Student: The target is a Rhodococcus protein annotated as "probable sigma factor, includes region 2".

Its sequence, possibly a single domain, is: MNDDEVLAHRFEENRTHLSAVAYRMLGSISEAEDAVQEGWLRLSRAETSDVENLPGWLTTVVARVSCSTR

The starting minibinder is: SILEDMAFLRNVLPEVSIFYNQEAAKLEKKIAKAKGKSGKEAKKLEKELKDLLEEHKELSEDFPEIFKEKQAEEDALNQ

Modelled complex:
């Protein structure tokens, strides 16, 4: 499994939680989907090899993006 | 419900704080090591720590606004 496939798998493990955070902050399904997609884009661009708490990293990014979208 | 949204989001706050605290602790250890070896590396890491702490502060200031907005919406429904 290459690095992109591992990242996608790790992201998908968190998608339901990330969607719940975004939706409950934004109140809009389309805006929540956009925030979660931005979380994926940032994960795919970031150096996260030394991040031990990836769920926390993702939740934090989506929360920050959702605050900015408001 | 609005109250359920607020309760869920209150659980997000500690999740975010744990992440920032973990990352800050890692940077502090790296800074301590760098000070014995390379002042240039130590300054780079200190800037990374400063940026991380500012990011956490900004998010911590934004979350109360969300709770205030949701509380006002709940109050309006109850009149």
């Amino acid at each position: 499994m290459n690095d992109d496939e591992v990242l996608a798998h790790r992201f998908e493990e968190n998608r339901t939680h990330l969607s719940a955070v975004a939706y409950r902050m934004l109140g809009s399904i389309s805006e929540a989907e956009d925030a979660v997609q931005e979380g994926w884009l940032r994960l795919s661009r970031a150096e996260t090899s030394d991040v031990e708490n990836l769920p926390g990293w993702l939740t934090t990014v989506v929360a920050r993006v959702s605050c900015s979208t408001r | 419900s609005i109250l359920e949204d607020m309760a869920f989001l209150r659980n997000v706050l500690p999740e975010v704080s744990i992440f920032y605290n973990q990352e800050a602790a890692k940077l502090e250890k790296k800074i301590a090591k760098a000070k014995g070896k390379s002042g240039k590396e130590a300054k780079k890491l200190e800037k990374e720590l400063k940026d991380l702490l500012e990011e956490h502060k900004e998010l911590s200031e934004d979350f109360p606004e969300i709770f205030k907005e949701k509380q006002a919406e709940e109050d309006a429904l109850n009149q």

All structures and outcomes here are computed predictions, with no binding measured.

How does the first candidate, V12A+I66V, fare?

Tutor: Predicted affinity is far lower, so the starting design remains the running best. There, V12 on the binder's first helix rests against target V21, and I66 on its second helix lies against target R70. Both mutations trim hydrophobic side chains, which may loosen the packing, but the model cannot place this candidate reliably, and the pair alone doesn't show which is responsible.

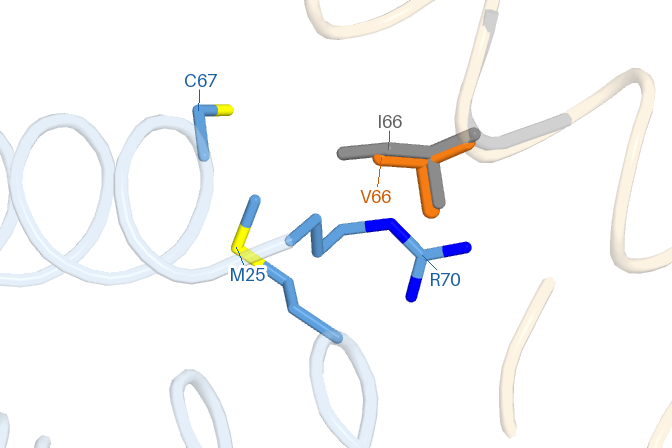
I66V near target M25, C67 and R70, with the old side chain gray, the new one orange and target residues blue. The close-ups each come from a single predicted structure, whose polar contacts are dashed; a bond that most other predictions lack is treated as absent in the text.

Student: What about I18T+K70Y?

Tutor: The modelled interaction gets stronger, making this the running best. Binder position 18 only grazes target N53 either way, and Y70 keeps the lysine's hydrogen bond to the backbone of target R24. Elsewhere, binder F8, L59 and I66 gain contact with target H17, C67 and M25 respectively, while binder L9 loses M25. This repacking may account for the gain, though neither mutation can be credited alone.

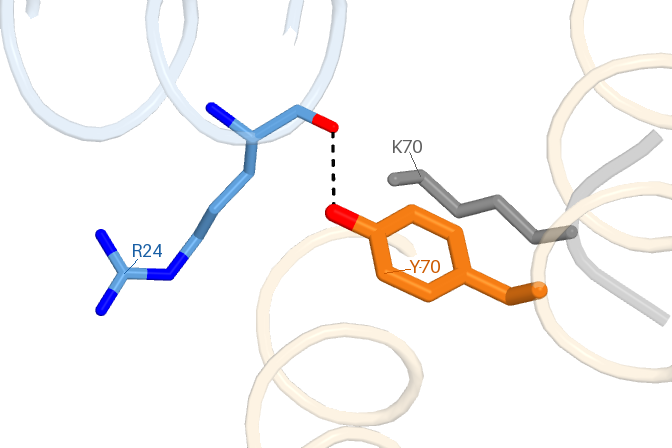
K70Y beside target R24.

Student: Building on that, what does F8S+E15S do?

Tutor: It is predicted to destabilize the complex greatly, and is dropped. In the running best, binder F8 lies across target H17, A20, V21 and R24, while binder E15 hydrogen bonds to target H17 and T59. Serine is probably too small to replace either the ring's broad surface or the glutamate's reach, although there is no dependable pose to inspect.

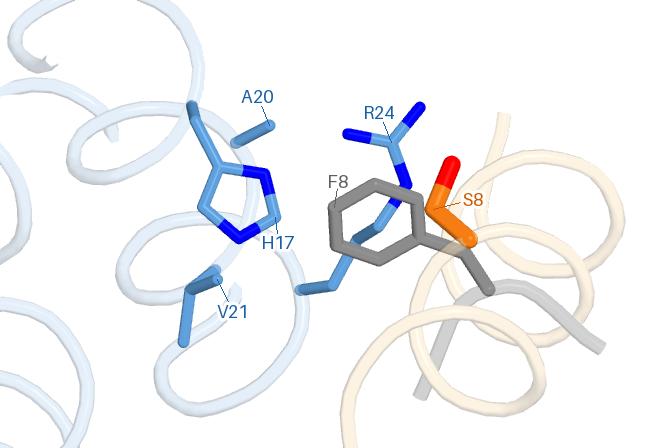
F8S laid onto the earlier design's pose, with target H17, A20, V21 and R24.

Student: And E15H+D62M?

Tutor: That candidate is less likely to bind, by the model, so the running best stands. Binder H15 sits against target G56, without the glutamate's hydrogen bonds. Binder position 62 leaves target C67 for M25 and R70. The whole binder shifts, and its D5 trades a salt bridge with target R24 for a hydrogen bond to H17. The new contacts apparently don't repay the lost ones.

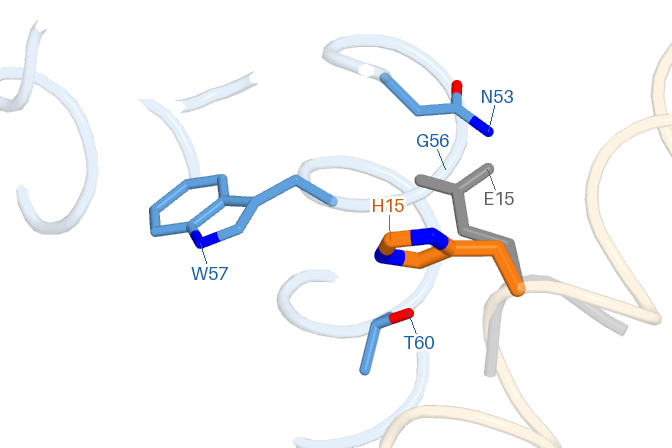
E15H with the old binder laid onto the new pose, near target N53, G56, W57 and T60.

Student: How does K26Q+E74Y compare?

Tutor: Predicted affinity is higher, and both mutations carry forward. On the first helix, Q26 keeps the hydrogen bond to the backbone of target D50 and adds packing against target E52. Binder position 74 has no lasting target contact as either residue. Glutamine's added contact is a plausible cause, but the tyrosine could contribute indirectly.

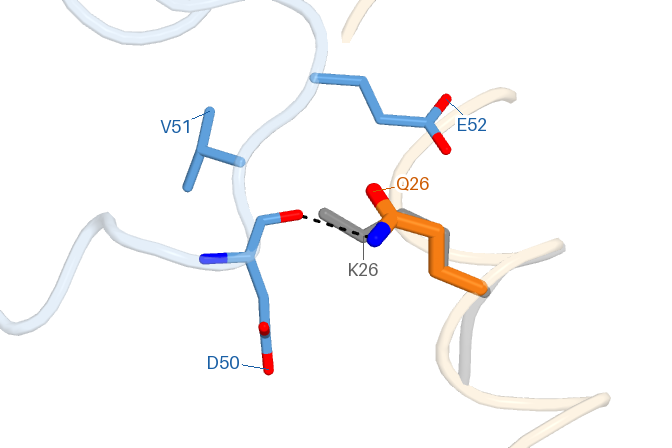
K26Q alongside target D50, V51 and E52.

Student: What happens with P14K?

Tutor: It is predicted to stabilize the complex, and joins the running best. Neither residue holds a contact with the target, so contacts don't explain this. Position 14 is within the binder's first helix, where proline cannot donate the usual backbone hydrogen bond. Replacing it may steady the stretch that presents V12, E15 and V16 to the target.

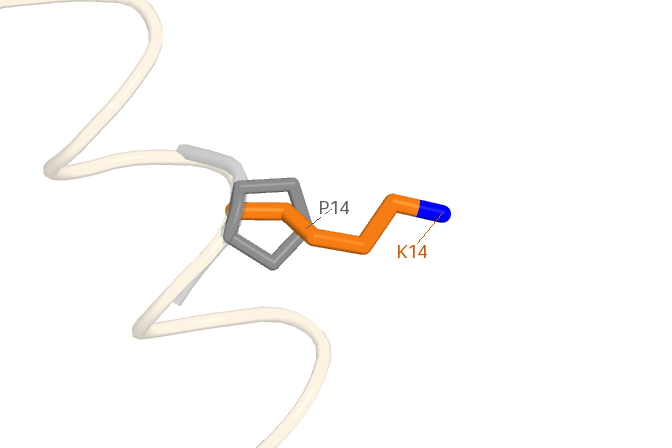
P14K, with no target residue close enough to draw.

Student: What comes of D62G+I66V?

Tutor: Predicted affinity is about the same, and the running best is unchanged. Binder G62 only brushes target C67, which the aspartate rested against, while V66 retains the isoleucine's contacts with target M25 and R70. Binder F63 also picks up target A63. Either the aspartate's contact matters little, or its loss is offset.

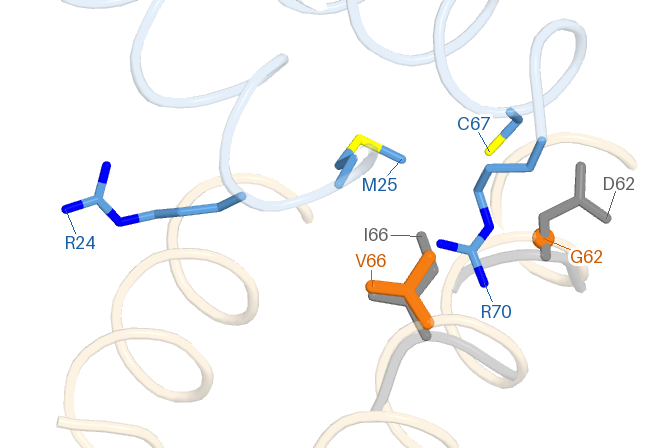
I66V and D62G with target R24, M25, C67 and R70.

Student: And L59E, on the second helix?

Tutor: The modelled interaction gets weaker, so leucine stays. Binder L59 nestles against target A63, R64 and C67, whereas glutamate keeps only R64, and binder D62 loses its contact with C67 too. Despite the arginine's positive charge, this patch seems to prefer a hydrophobic side chain that covers the alanine and cysteine.

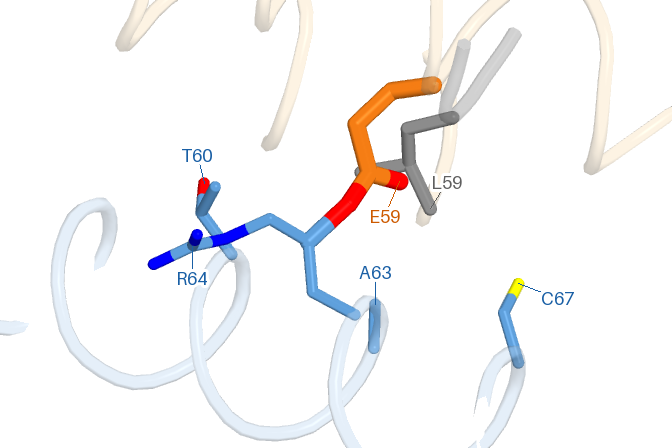
L59E among target T60, A63, R64 and C67.

Student: What does the model make of V12G?

Tutor: The candidate is far less likely to bind, by the model, and is set aside. Glycine removes the side chain that met target V21, and no reliable bound arrangement emerges. It could both leave a hydrophobic gap and make the helix more flexible. The earlier V12A candidate fits the gap explanation, since alanine favors helices but is also small.

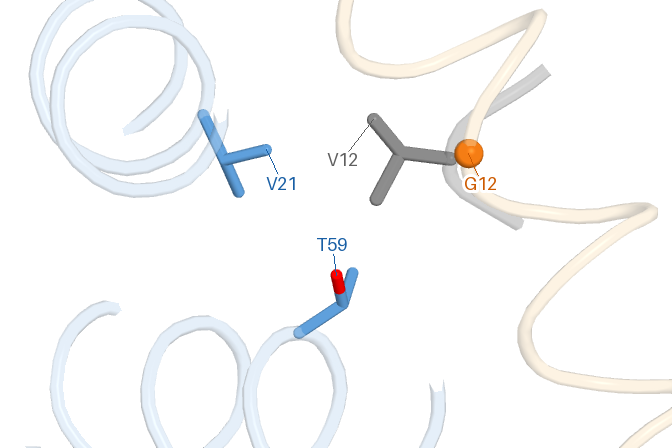
V12G laid onto the earlier design's pose, with target V21 and T59.

Student: What about I66V by itself?

Tutor: The modelled interaction is essentially unchanged, and I66 stays. Valine is one carbon smaller but still reaches target M25 and R70. This points to V12A as the likely source of the first candidate's large loss, although the surrounding design has changed since then.

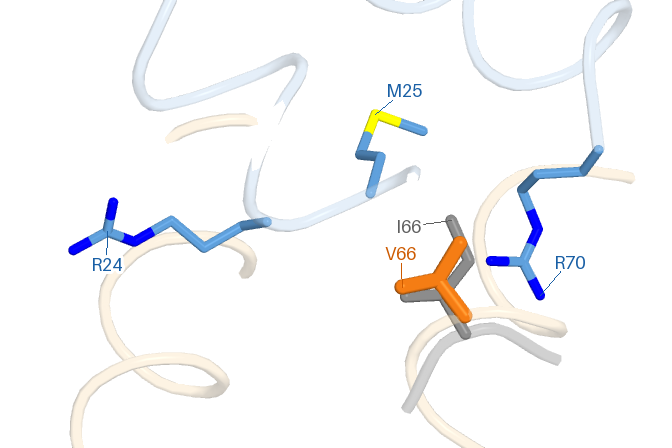
I66V next to target R24, M25 and R70.

Student: How does L9Y+E65Y turn out?

Tutor: Predicted affinity is much lower, so neither is kept. Binder L9 leans on target R24, but Y9 merely skims M25, and binder position 65 loses its faint contact with target R70. Binder D5 also stops packing against target R24, binder Y70 loses its hydrogen bond there, and binder E69 loses its salt bridge to target R70. One or both bulky rings may disturb the fit around these arginines.

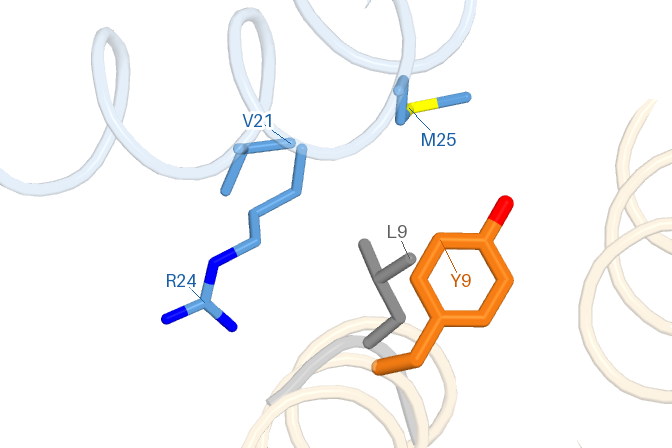
L9Y near target V21, R24 and M25.

Student: What is the effect of E23R?

Tutor: The complex is predicted to be about as stable as before, so the running best holds. Binder E23 lightly touches target V51 and E52, while arginine forms a salt bridge with target D50. That suits an acidic loop, but binder Q22 and Q26 lose their packing against target N53 and E52 respectively, perhaps cancelling the benefit.

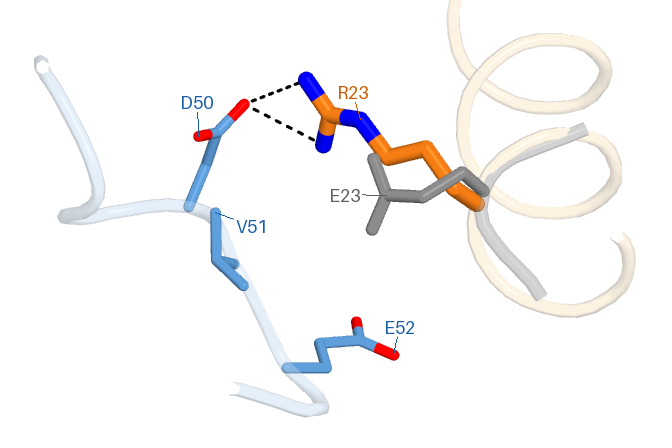
E23R with target D50, V51 and E52.

Student: And Q26R+Y70K?

Tutor: This pair is predicted to destabilize the complex and isn't adopted. Binder R26 lies against target D50 and forms a salt bridge with it, but gives up glutamine's backbone hydrogen bond and its contact with target E52. Binder K70 still bonds to the backbone of target R24. The bridge may be a poor trade, or the tyrosine may offer something its contacts don't reveal.

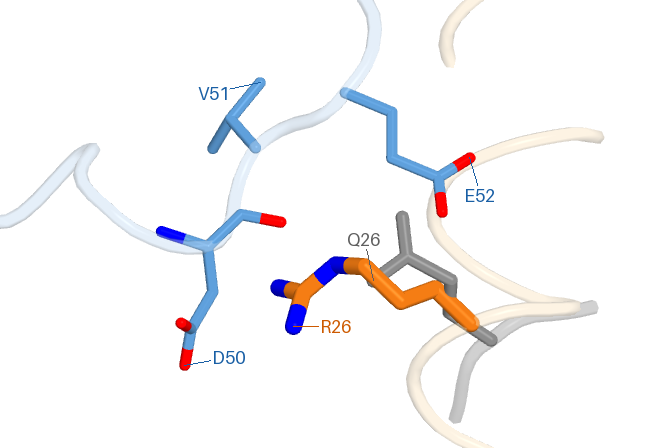
Q26R beside target D50, V51 and E52.

Student: Where does L59D+I66V land?

Tutor: Its predicted affinity is lower than that of the running best, which stays. Binder D59 forms a salt bridge with target R64 in place of leucine's packing, while V66 keeps the isoleucine's contacts. Binder Y20 gains a hydrogen bond to R64, binder F63 moves from target M25 to A63 and R64, and binder D62 loses target C67. Since I66V alone is neutral, L59D is the likely cause, again suggesting that this position needs hydrophobic bulk.

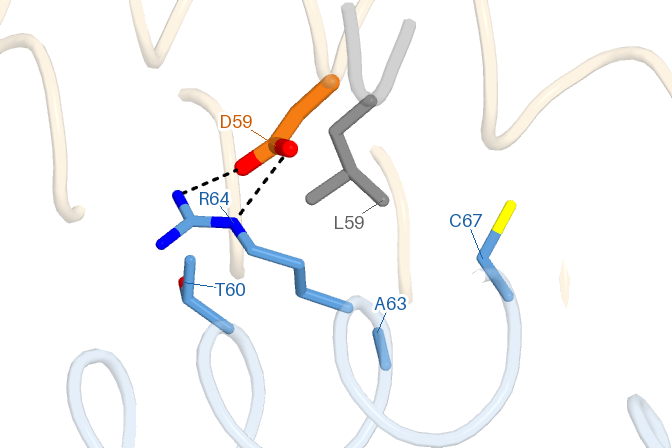
L59D among target T60, A63, R64 and C67.

Student: What follows from K30G?

Tutor: By the model, the candidate is about as likely to bind, and K30 is retained. Glycine removes the lysine's salt bridge with target D50 and makes no lasting contact itself. That bridge apparently adds little, perhaps because water competes well for both charges.

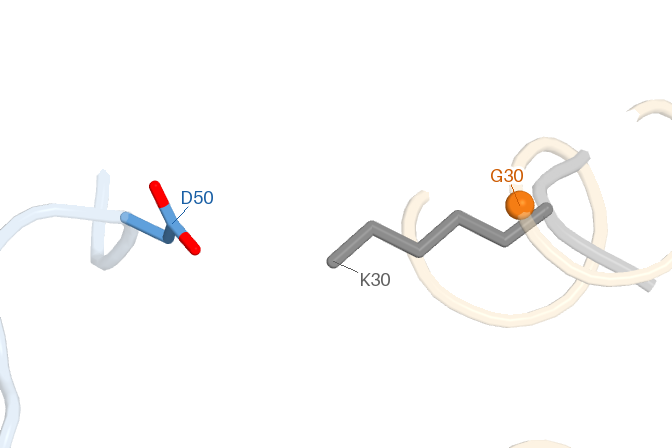
K30G near target D50.

Student: How about K33A+Q79N?

Tutor: Predicted affinity hardly moves, so neither carries forward. Position 33 in the binder's first helix and position 79 at its tail have no persistent target contact before or after. Binder Q22 loses its packing against target N53, with no evident cost.

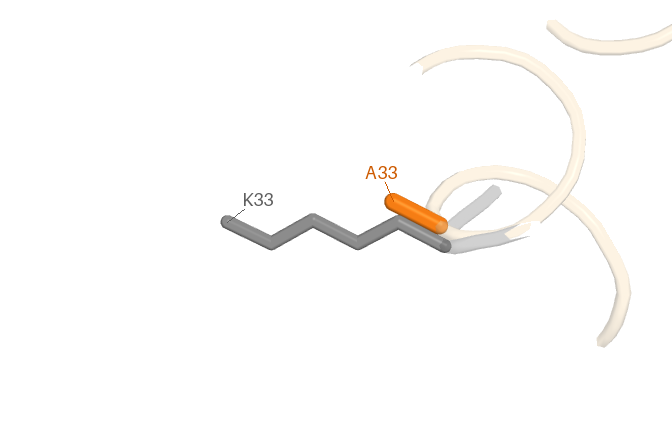
K33A, with no target residue near enough to show.

Student: And E55K+I66A?

Tutor: The modelled interaction gets much weaker, and the candidate is discarded. Binder E55 lies along target R64 and forms a salt bridge with it, whereas lysine makes no stable contact and may be repelled. Binder A66 loses target M25 and scarcely reaches R70. Either loss could loosen the second helix's hold, and their shares can't be separated.

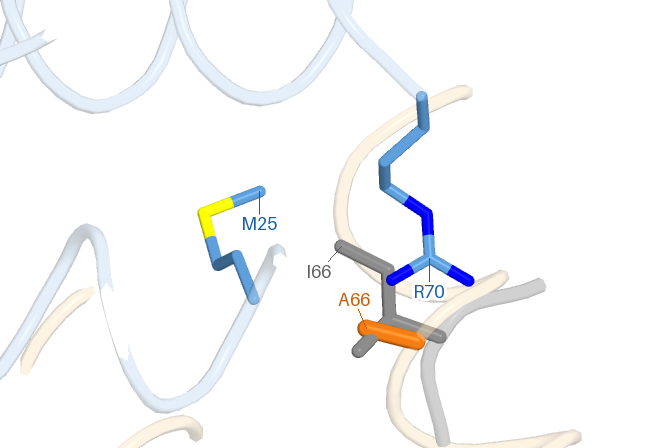
I66A with target M25 and R70.

Student: Which design is best overall?

Tutor: The one carrying P14K+I18T+K26Q+K70Y+E74Y. Its predicted affinity is far higher than the starting design's, and the model is confident in its interface.

Its sequence is: SILEDMAFLRNVLKEVSTFYNQEAAQLEKKIAKAKGKSGKEAKKLEKELKDLLEEHKELSEDFPEIFKEYQAEYDALNQ

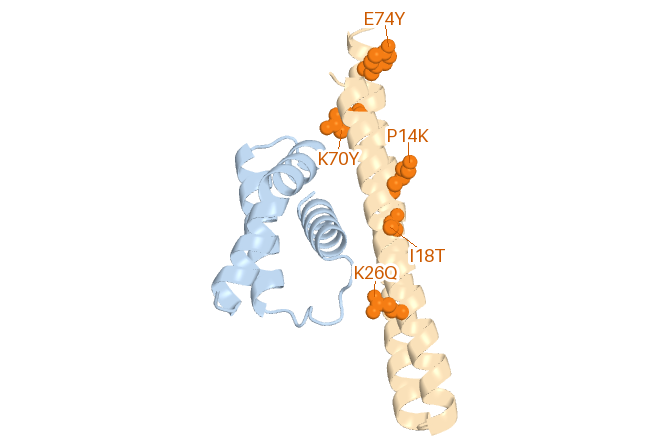
The whole final complex, with the target pale blue, the binder pale orange and side chains that differ from the start as orange spheres.

Student: So what does this target want from a binder?

Tutor: The predictions favor hydrophobic packing from both helices. The clearest cases are binder V12 against target V21, and binder L59 against target A63, R64 and C67. At binder position 66, either isoleucine or valine serves to reach target M25 and R70. Binder V16, F19 and Y20 gather around target T60, though no candidate tests them.

Paired mutations suggest, less firmly, keeping the binder's aromatic F8 and aliphatic L9 by target R24, its E15 for hydrogen bonds to target H17 and T59, and its acidic E55 opposite target R64. Similar evidence supports binder Q26 and Y70, which hydrogen bond to the target's backbone at D50 and R24.

The predictions also favor lysine over proline at binder position 14, probably for the helix's sake, while salt bridges to target D50 bring no clear gain. They argue against shrinking binder position 12 or putting an acid at 59 and, from pairs only, against serines at 8 and 15, tyrosines at 9 and 65, and lysine at 55 with alanine at 66.